The target is a bacterial phosphotriesterase-related protein.

Target sequence: MIKDISYMHEHITIDLSKEKNDIDCKLDLFEETKRELKKIKTLGVSRIVDVSNIGIGRNVNYVKRMEDETGINIFMSTGYYKDPFFPKEVKESTIEQLALIMINDINVGIEGTNKKASFIGEIGTSFDTITDNEKKVFLSSAIAQKETNVFITTHTSLGKFGHEQLNILESENVNLERVILGHTDLSNNLDYIKSLLDRGVYIAFDTIGKVNYLPESTRLYFIKTLCDLHWEDKIILSLDITRRSHLEVNGGVGYAYLIENFIPMMKKYEIETEKITKMASENPKRILGL

Starting minibinder sequence: MSDEERQQEIAREWIREVLRELKQFPGGIRHFLELLDDPDEFDALVFQVEQNVRNRGIPPDGVRAYLERLVSEQDELRAMVREVLAE

A model of the two together, with the target as the first chain:
């Protein structure tokens, strides 16, 4: 039914296993991922934004091969995730040097290839504080964003510090209409989400299927309420697959869950198909300049 | 009902809702229980229950201690799983 869908916050491959001491956090299952991406292509998915960035297993050749073998367009990102996953260069470089690295990824290409980054992100902040290095990355990202005009997509740890992230970017004159705040549904606080939307940002419901973090009944209630308030033009959807255990073969919901399960749930919850189409297809194309 | 009793009831309500949604997926409940060994995943559970407690106007300060006991002693958690599977 809905065509030309874009997943706006995903990982094709990612490696957090060293810092977390857990092999499940190394998503490098090429054949299993390929199978699922071929499936979602038949379900109307045209594009994925891969927000794996510098230091967390970003792999341009892996992504190019996945594009070639699945026919899905995969947009890649630049930037640095958050503590403690930062590579040493975050601490060792100036704000201006980090911005130039990001600008080069966007304008020239990632790691000597011709594949250009399309986004700055996911750049994130920790649960208990915004660390000095995280603020440095946000400041560097602001410089790179203003030079390149790409979107910034962020990670909030369980939704925390959304306003503080925006304050940093705004202090550097970033247009907040070119910012996507990630994981804000995990704040479990609808008034907070509305307060973020009031600042002009996009809000991502990008942990769909992660019911251990938030039941779908709550996520649906939030989306329905925001749509009733006419916010559908500022919402994007994704799953944030990051673990081996998230794949279908390993008992997880898999990449198809959004199409096969969640969209039908949205319709059953009486969210209008026109608004679902905006969130799943039209808003992403606008963000991507298509 | 004391704040502590309210906190524990809200925690049980939240966990049962999570379990009900997860039982729809092969191995979903087992995976959830395994993830509780990951400190970050456990902290996320604590945060969500605390938010539900706060949303009802109750101080959340006993939530972590209860959830730590629930995971370490397991009898109550196993009973909740059995109840949800029997529904």
């Amino acid at each position: 039914m809905i065509k030309d869908i874009s997943y706006m916050h995903e990982h094709i491959t990612i490696d957090l296993s060293k810092e977390k001491n857990d092999i499940d956090c190394k998503l490098d299952l090429f054949e299993e991922t390929k199978r699922e991406l071929k499936k979602i292509k038949t379900l109307g998915v045209s594009r994925i934004v891969d927000v794996s960035n510098i230091g967390i297993g970003r792999n341009v050749n892996y992504v190019k091969r996945m594009e070639d073998e699945t026919g899905i367009n995969i947009f890649m990102s630049t930037g640095y995730y958050k503590d403690p996953f930062f590579p040493k260069e975050v601490k060792e470089s100036t704000i201006e040097q980090l911005a130039l690295i990001m600008i080069n990824d966007i304008n020239v290409g990632i790691e000597g290839t011709n594949k250009k980054a399309s986004f700055i992100g996911e750049i994130g902040t920790s649960f208990d504080t915004i660390t000095d290095n995280e603020k440095k990355v946000f400041l560097s990202s602001a410089i790179a964003q203003k030079e390149t005009n790409v979107f910034i997509t962020t990670h909030t740890s369980l939704g925390k510090f959304g306003h503080e992230q925006l304050n940093i970017l705004e202090s550097e004159n970033v247009n907040l209409e070119r910012v996507i705040l990630g994981h804000t549904d995990l704040s479990n606080n609808l008034d907070y989400i509305k307060s973020l939307l009031d600042r002009g940002v996009y809000i991502a419901f990008d942990t769909i299927g992660k019911v251990n973090y938030l039941p779908e009944s709550t996520r649906l209630y939030f989306i329905k309420t925001l749509c009733d308030l006419h916010w559908e033009d500022k919402i994007i959807l994704s799953l944030d697959i990051t673990r081996r255990s998230h794949l279908e073969v390993n008992g997880g919901v898999g990449y198809a869950y959004l199409i096969e399960n969640f969209i039908p749930m949205m319709k059953k919850y009486e969210i209008e198909t026109e608004k679902i189409t905006k969130m799943a297809s039209e808003n992403p194309k606008r963000i991507l300049g298509l | 009902m004391s704040d502590e009793e309210r906190q524990q009831e809200i925690a049980r309500e939240w966990i049962r809702e999570v379990l009900r949604e997860l039982k729809q997926f092969p191995g979903g409940i087992r995976h959830f229980l395994e993830l509780l060994d990951d400190p970050d995943e456990f902290d996320a559970l604590v945060f969500q229950v605390e938010q539900n407690v706060r949303n009802r106007g109750i101080p959340p300060d006993g939530v972590r201690a209860y959830l730590e006991r629930l995971v370490s002693e397991q009898d109550e958690l196993r009973a909740m799983v059995r109840e949800v599977l029997a529904e």

All structures and changes in binding described here came from a computational model, and none was observed experimentally.

## Variant 1: V18L and E41I

With V18L and E41I in the binder, predicted binding was reduced relative to the starting design. In helix 1, L18 kept the valine's contact with target V211 and also reached P215. In helix 3, E41 had hydrogen-bonded to target N212 and Y213 and formed a salt bridge with R243, whereas isoleucine could only pack against Y213. Binder Q48 also lost its packing on that tyrosine. The missing polar interactions probably outweighed the added hydrophobic contact, and the starting design remained the running best.

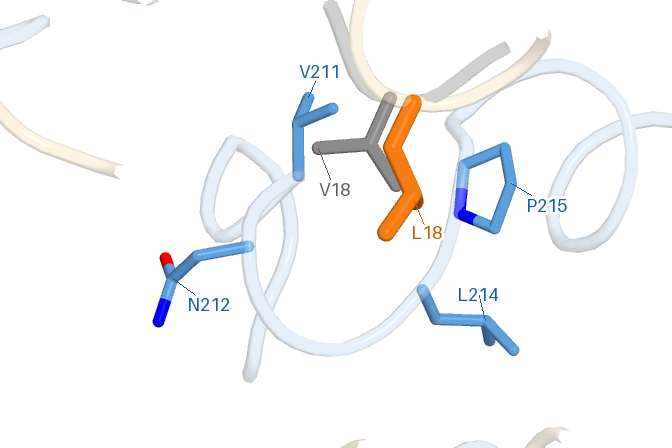
Binder V18L near target V211, N212, L214 and P215, with the old side chain in gray, the new one in orange and target residues in blue. Each close-up shows one of several predicted models, with close polar atoms joined by dashes; the discussion ignores those that don't recur across predictions.

## Variant 2: V18Y and N55L

Combining V18Y with N55L gave what was expected to be a much weaker binder. The model could not place it confidently, so there were no reliable new contacts to inspect. Tyrosine may have been too bulky where V18 had rested against target V211, and leucine could not reproduce the hydrogen bond from N55, in helix 3, to the backbone of target N188. Neither substitution could be singled out.

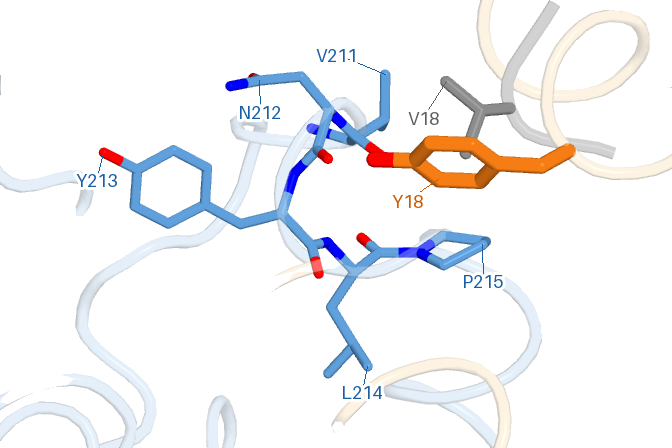
Binder V18Y, with the variant superimposed on the earlier design's pose, beside target V211, N212, Y213, L214 and P215.

## Variant 3: A44G and N55S

The variant carrying A44G and N55S, both in helix 3, was predicted to bind more weakly. The methyl group of A44 had sat against target L158 and Y213, while glycine only grazed L158. The shorter S55 lost the hydrogen bond to target N188 and found no stable partner. Glycine both removes packing surface and tends to destabilize helices, making it the likelier cause, although it was not tested alone.

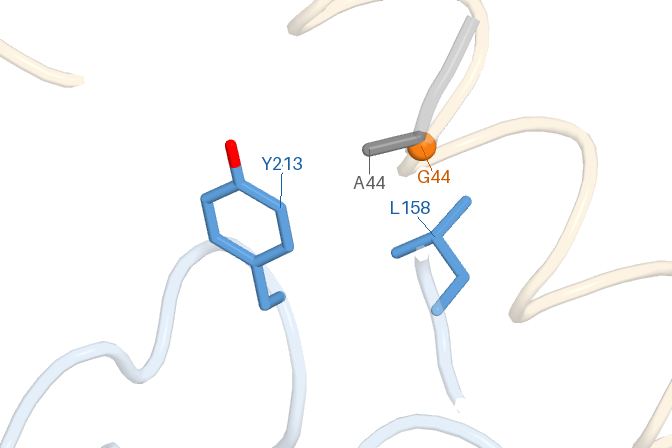
Binder A44G beside target L158 and Y213.

## Variant 4: E21I and F25L

Predicted binding was sharply reduced by E21I together with F25L. In helix 1, E21 had packed against target V211, P215 and E216 while hydrogen-bonding to S217 and the E216–S217 backbone. Isoleucine retained only the packing on V211 and E216. In the following binder loop, L25 still touched target V253 but no longer reached Y257 as the phenylalanine had. Weakening these neighboring contacts together, with nothing gained, may have loosened this end of the interface.

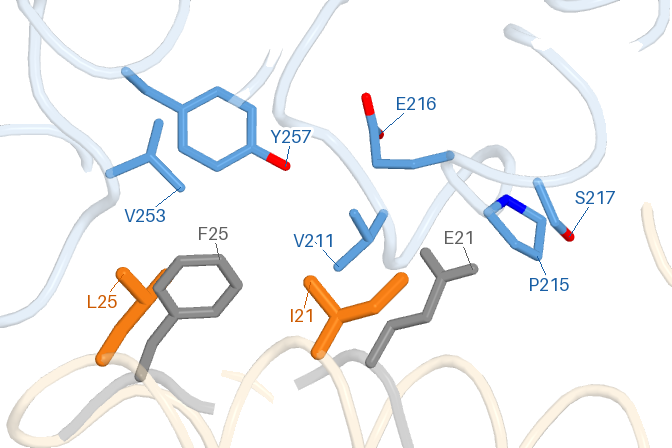
Binder E21I and F25L with target V211, P215, E216, S217, V253 and Y257.

## Variant 5: F25M and Q48F

F25M paired with Q48F was predicted to bind far more weakly. M25 preserved the contacts with target V253 and Y257 and added V211, and binder L35 gained packing on target R243. In helix 3, Q48 had hydrogen-bonded to target N188 and the backbone of L186 while lying against Y213. Phenylalanine packed on these same residues without the hydrogen bonds, and binder N55 lost its bond to N188 too. Covering polar groups with a ring that cannot satisfy them was a plausible source of the penalty.

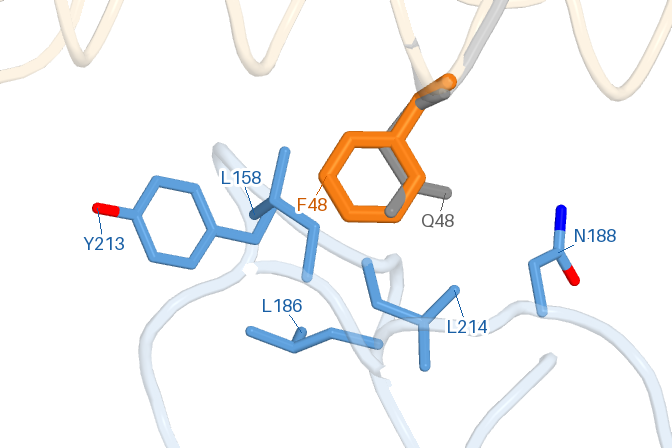
Binder Q48F among target L158, L186, N188, Y213 and L214.

## Variant 6: F47V and Q51H

The helix 3 substitutions F47V and Q51H greatly reduced predicted binding. Valine still touched target F127 and L158, though it offered less surface than the phenylalanine ring. H51 stayed against target N188 but lost the glutamine's hydrogen bond to the S187 backbone, and the bond from binder N55 to N188 disappeared as well. Thinner packing and poorer hydrogen bonding could both have contributed.

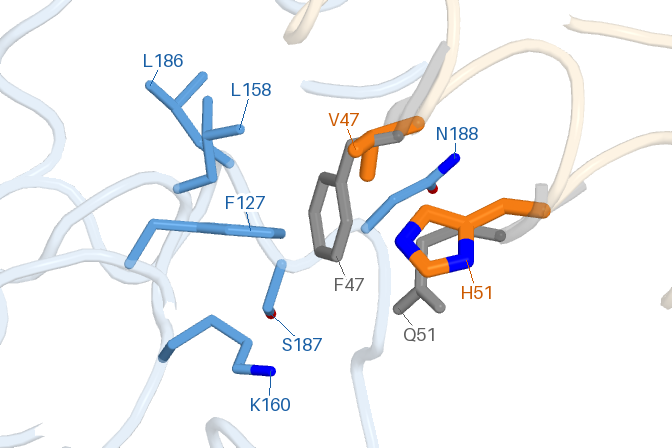
Binder F47V and Q51H with target F127, L158, K160, L186, S187 and N188.

## Variant 7: E17Q and F47H

A weaker binder was expected from E17Q with F47H. In helix 1, glutamine kept the glutamate's packing on target P215 and its hydrogen bond to S217. H47 remained on target L158 and gained hydrogen bonds to the backbones of L158 and L186, but left F127. This suggested that the site preferred a large hydrophobic ring to a polar one, though removing the charge of E17 may also have mattered.

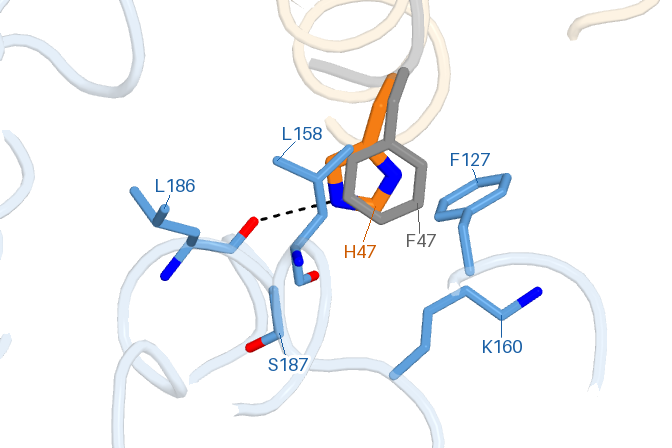
Binder F47H near target F127, L158, K160, L186 and S187.

## Variant 8: E21T and L22Y

E21T and L22Y left predicted binding essentially unchanged. Threonine gave up the hydrogen bonds of E21 and packed only on target V211. Next to it in helix 1, Y22 kept the leucine's contact with V211 and added a hydrogen bond to target N212, while binder E17 picked up the backbone of target S217. These gains may have offset the losses, so the E21 network appeared replaceable. The starting design stayed the running best.

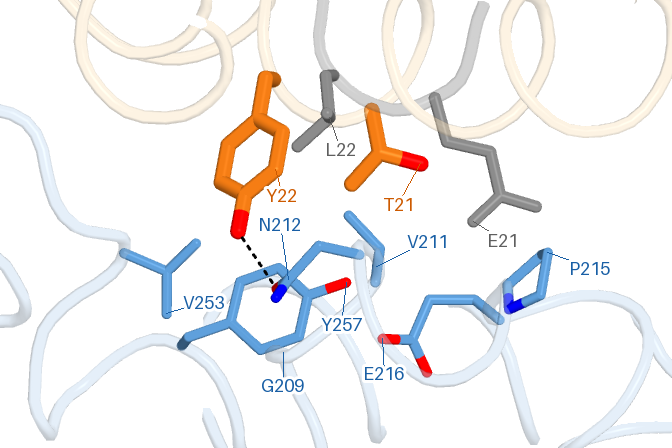
Binder E21T and L22Y with target G209, V211, N212, P215, E216, V253 and Y257.

## Variant 9: W14F

On its own, W14F improved predicted binding. The tryptophan in helix 1 had packed on target L214 and P215, whereas phenylalanine touched only P215. Elsewhere, binder F47 gained contact with target S187. The smaller ring may have let the helices settle more comfortably against the target, although the contacts alone did not establish why it helped. This variant became the running best, and W14F was carried forward.

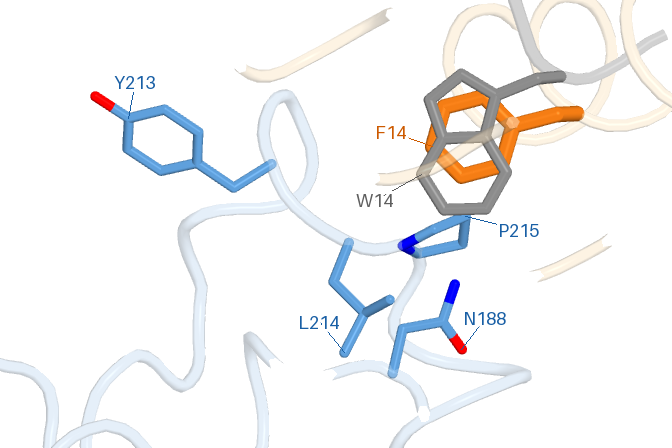
Binder W14F beside target N188, Y213, L214 and P215.

## Variant 10: E21Q and Q48H

Adding E21Q and Q48H produced a variant predicted to bind much more weakly than the running best. Q21 kept its packing and the hydrogen bond to the target E216 backbone, losing only the bond to S217, and binder V18 gained contact with target N212. H48 packed on target L186 and Y213 but lacked the glutamine's hydrogen bonds to L186 and N188. Binder N52 also lost its bond to N188. Since a larger change at position 21 had been tolerated in variant 8, Q48H was the stronger suspect.

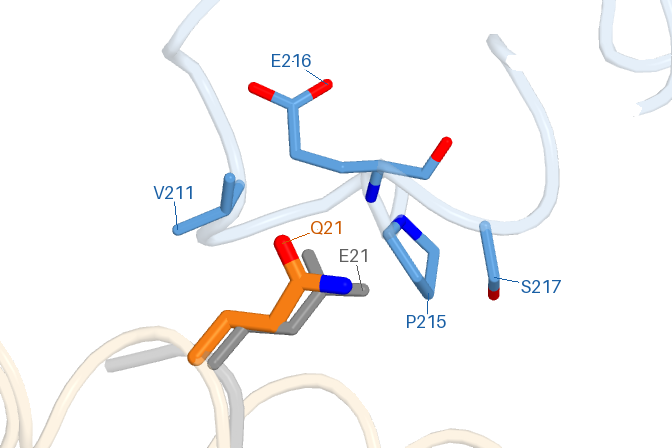
Binder E21Q with target V211, P215, E216 and S217.

## Variant 11: F25D

With F25D alone, predicted binding stayed about the same. Aspartate only brushed target V253, abandoning the ring's packing on V253 and Y257. Binder E21 meanwhile gained a hydrogen bond to target S217 and lost contact with V211. The aromatic contact thus seemed dispensable, which pointed toward the partner substitutions, or the combinations, as the trouble in variants 4 and 5. F25D was not retained.

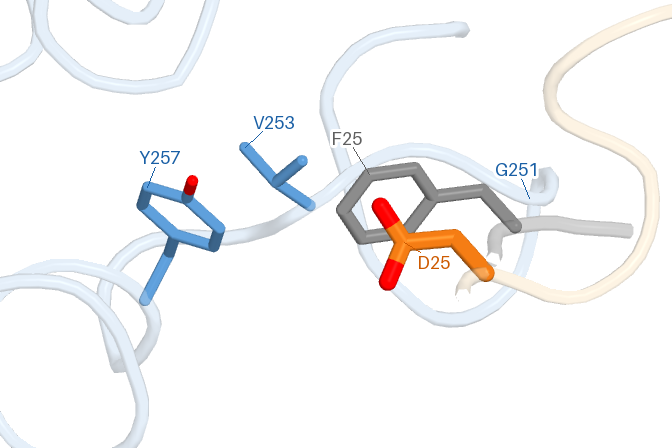
Binder F25D near target G251, V253 and Y257.

## Variant 12: H31R and D43R

The variant with H31R and D43R was predicted to bind more tightly. In helix 2, H31 had made only marginal contact with target S245, while the longer arginine hydrogen-bonded to the backbone of G251. In helix 3, D43 had lacked a consistent partner, but R43 packed against target F127. Arginine can donate hydrogen bonds to backbone carbonyls and lie along aromatic rings, so either substitution could have helped. Both joined W14F in the new running best.

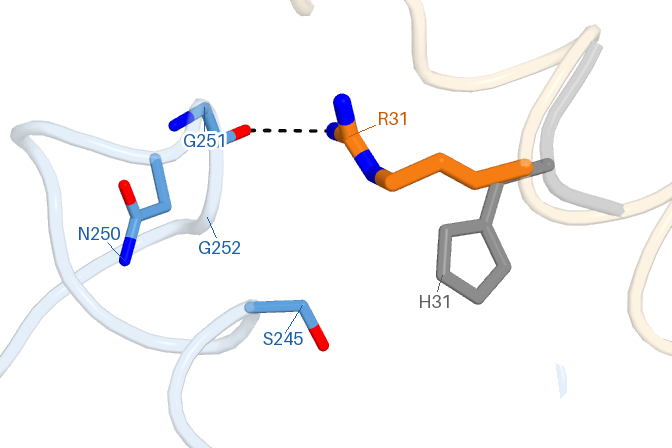
Binder H31R beside target S245, N250, G251 and G252.

## Variant 13: F14Q and E41P

F14Q with E41P was expected to make a far weaker binder. Glutamine replaced the ring's packing on target P215 with glancing contacts to Y213 and P215. P41 made no lasting contact where glutamate had both packed on and hydrogen-bonded to Y213, and proline may also have distorted helix 3. Binder F47 lost its contact with target S187. Both positions gave up interactions, so the cause could not be assigned to one.

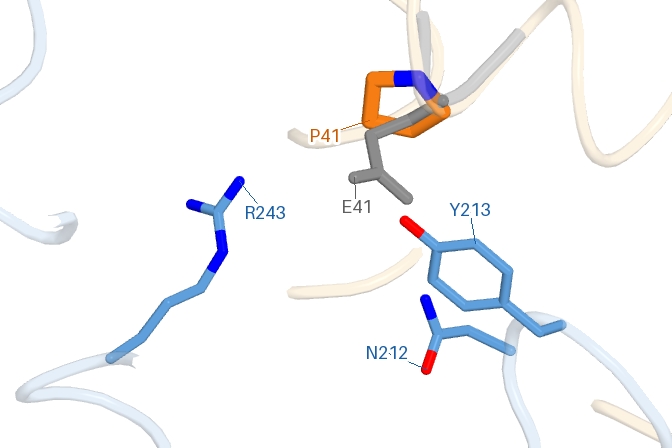
Binder E41P near target N212, Y213 and R243.

## Variant 14: N55V

Predicted binding was effectively unchanged by N55V. Valine lost the hydrogen bond to the target N188 backbone and formed no stable contact in its place. That bond therefore seemed to contribute little, strengthening the case against V18Y and A44G in variants 2 and 3. The running best kept N55.

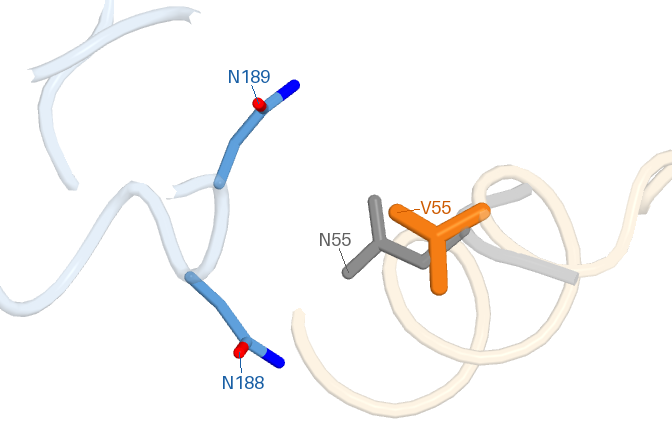
Binder N55V beside target N188 and N189.

## Variant 15: P26N and Q48H

Together, P26N and Q48H reduced predicted binding substantially. In the loop after helix 1, N26 merely skimmed target G251, as proline had. H48 kept its main-chain hydrogen bond to target N188, packed on L186, Y213 and L214, and bonded to the Y213 backbone, but the glutamine's side-chain bonds to L186 and N188 were gone. Binder D38 gained a salt bridge with target R243 while approaching the like-charged D22. The recurring penalty with Q48H suggested that the geometry of the glutamine amide mattered, though losing the proline could have contributed.

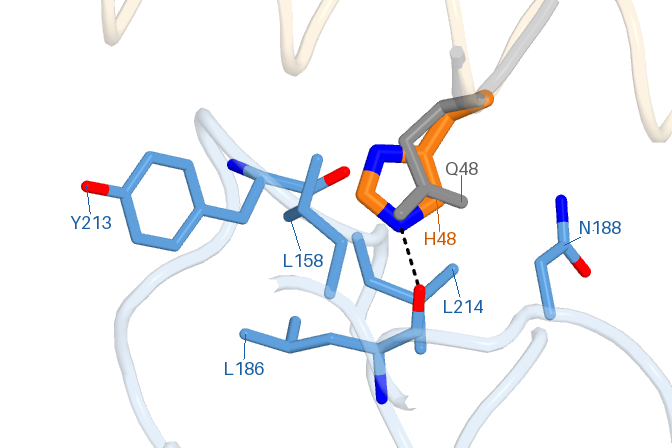
Binder Q48H among target L158, L186, N188, Y213 and L214.

## The best design and what the target favors

Variant 12, carrying W14F, H31R and D43R, was the best overall. It was expected to be a much stronger binder than the starting design, and its interface was modelled with confidence.

Final sequence: MSDEERQQEIAREFIREVLRELKQFPGGIRRFLELLDDPDEFRALVFQVEQNVRNRGIPPDGVRAYLERLVSEQDELRAMVREVLAE

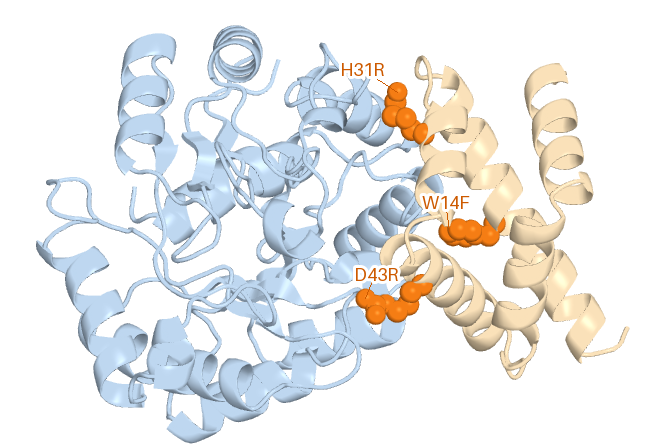
The final complex, with the target in pale blue, the binder in pale orange and side chains that differ from the start as orange spheres.

The predictions favored a helix 3 that matched polar groups closely. Binder Q48 hydrogen-bonded to target L186 and N188, Q51 to S187, and E41 to Y213. Every variant replacing one of these had reduced predicted binding, although each carried a second substitution. Beside them, the preferred side chains were a small alanine at binder position 44 against target L158 and a hydrophobic ring at 47 against F127 and L158.

On helix 1, the predictions favored moderately sized hydrophobic groups along target V211 and P215, with phenylalanine over tryptophan at binder position 14 and valine retained at 18. Arginines at binder positions 31 and 43 were favored as a pair, reaching target G251 and F127. Binder positions 25 and 55 were more forgiving, as was 21 when accompanied by Y22. The changes to avoid appeared to be bulk at 18, glycine or proline in the contacting part of helix 3, and above all a ring in place of the Q48 amide.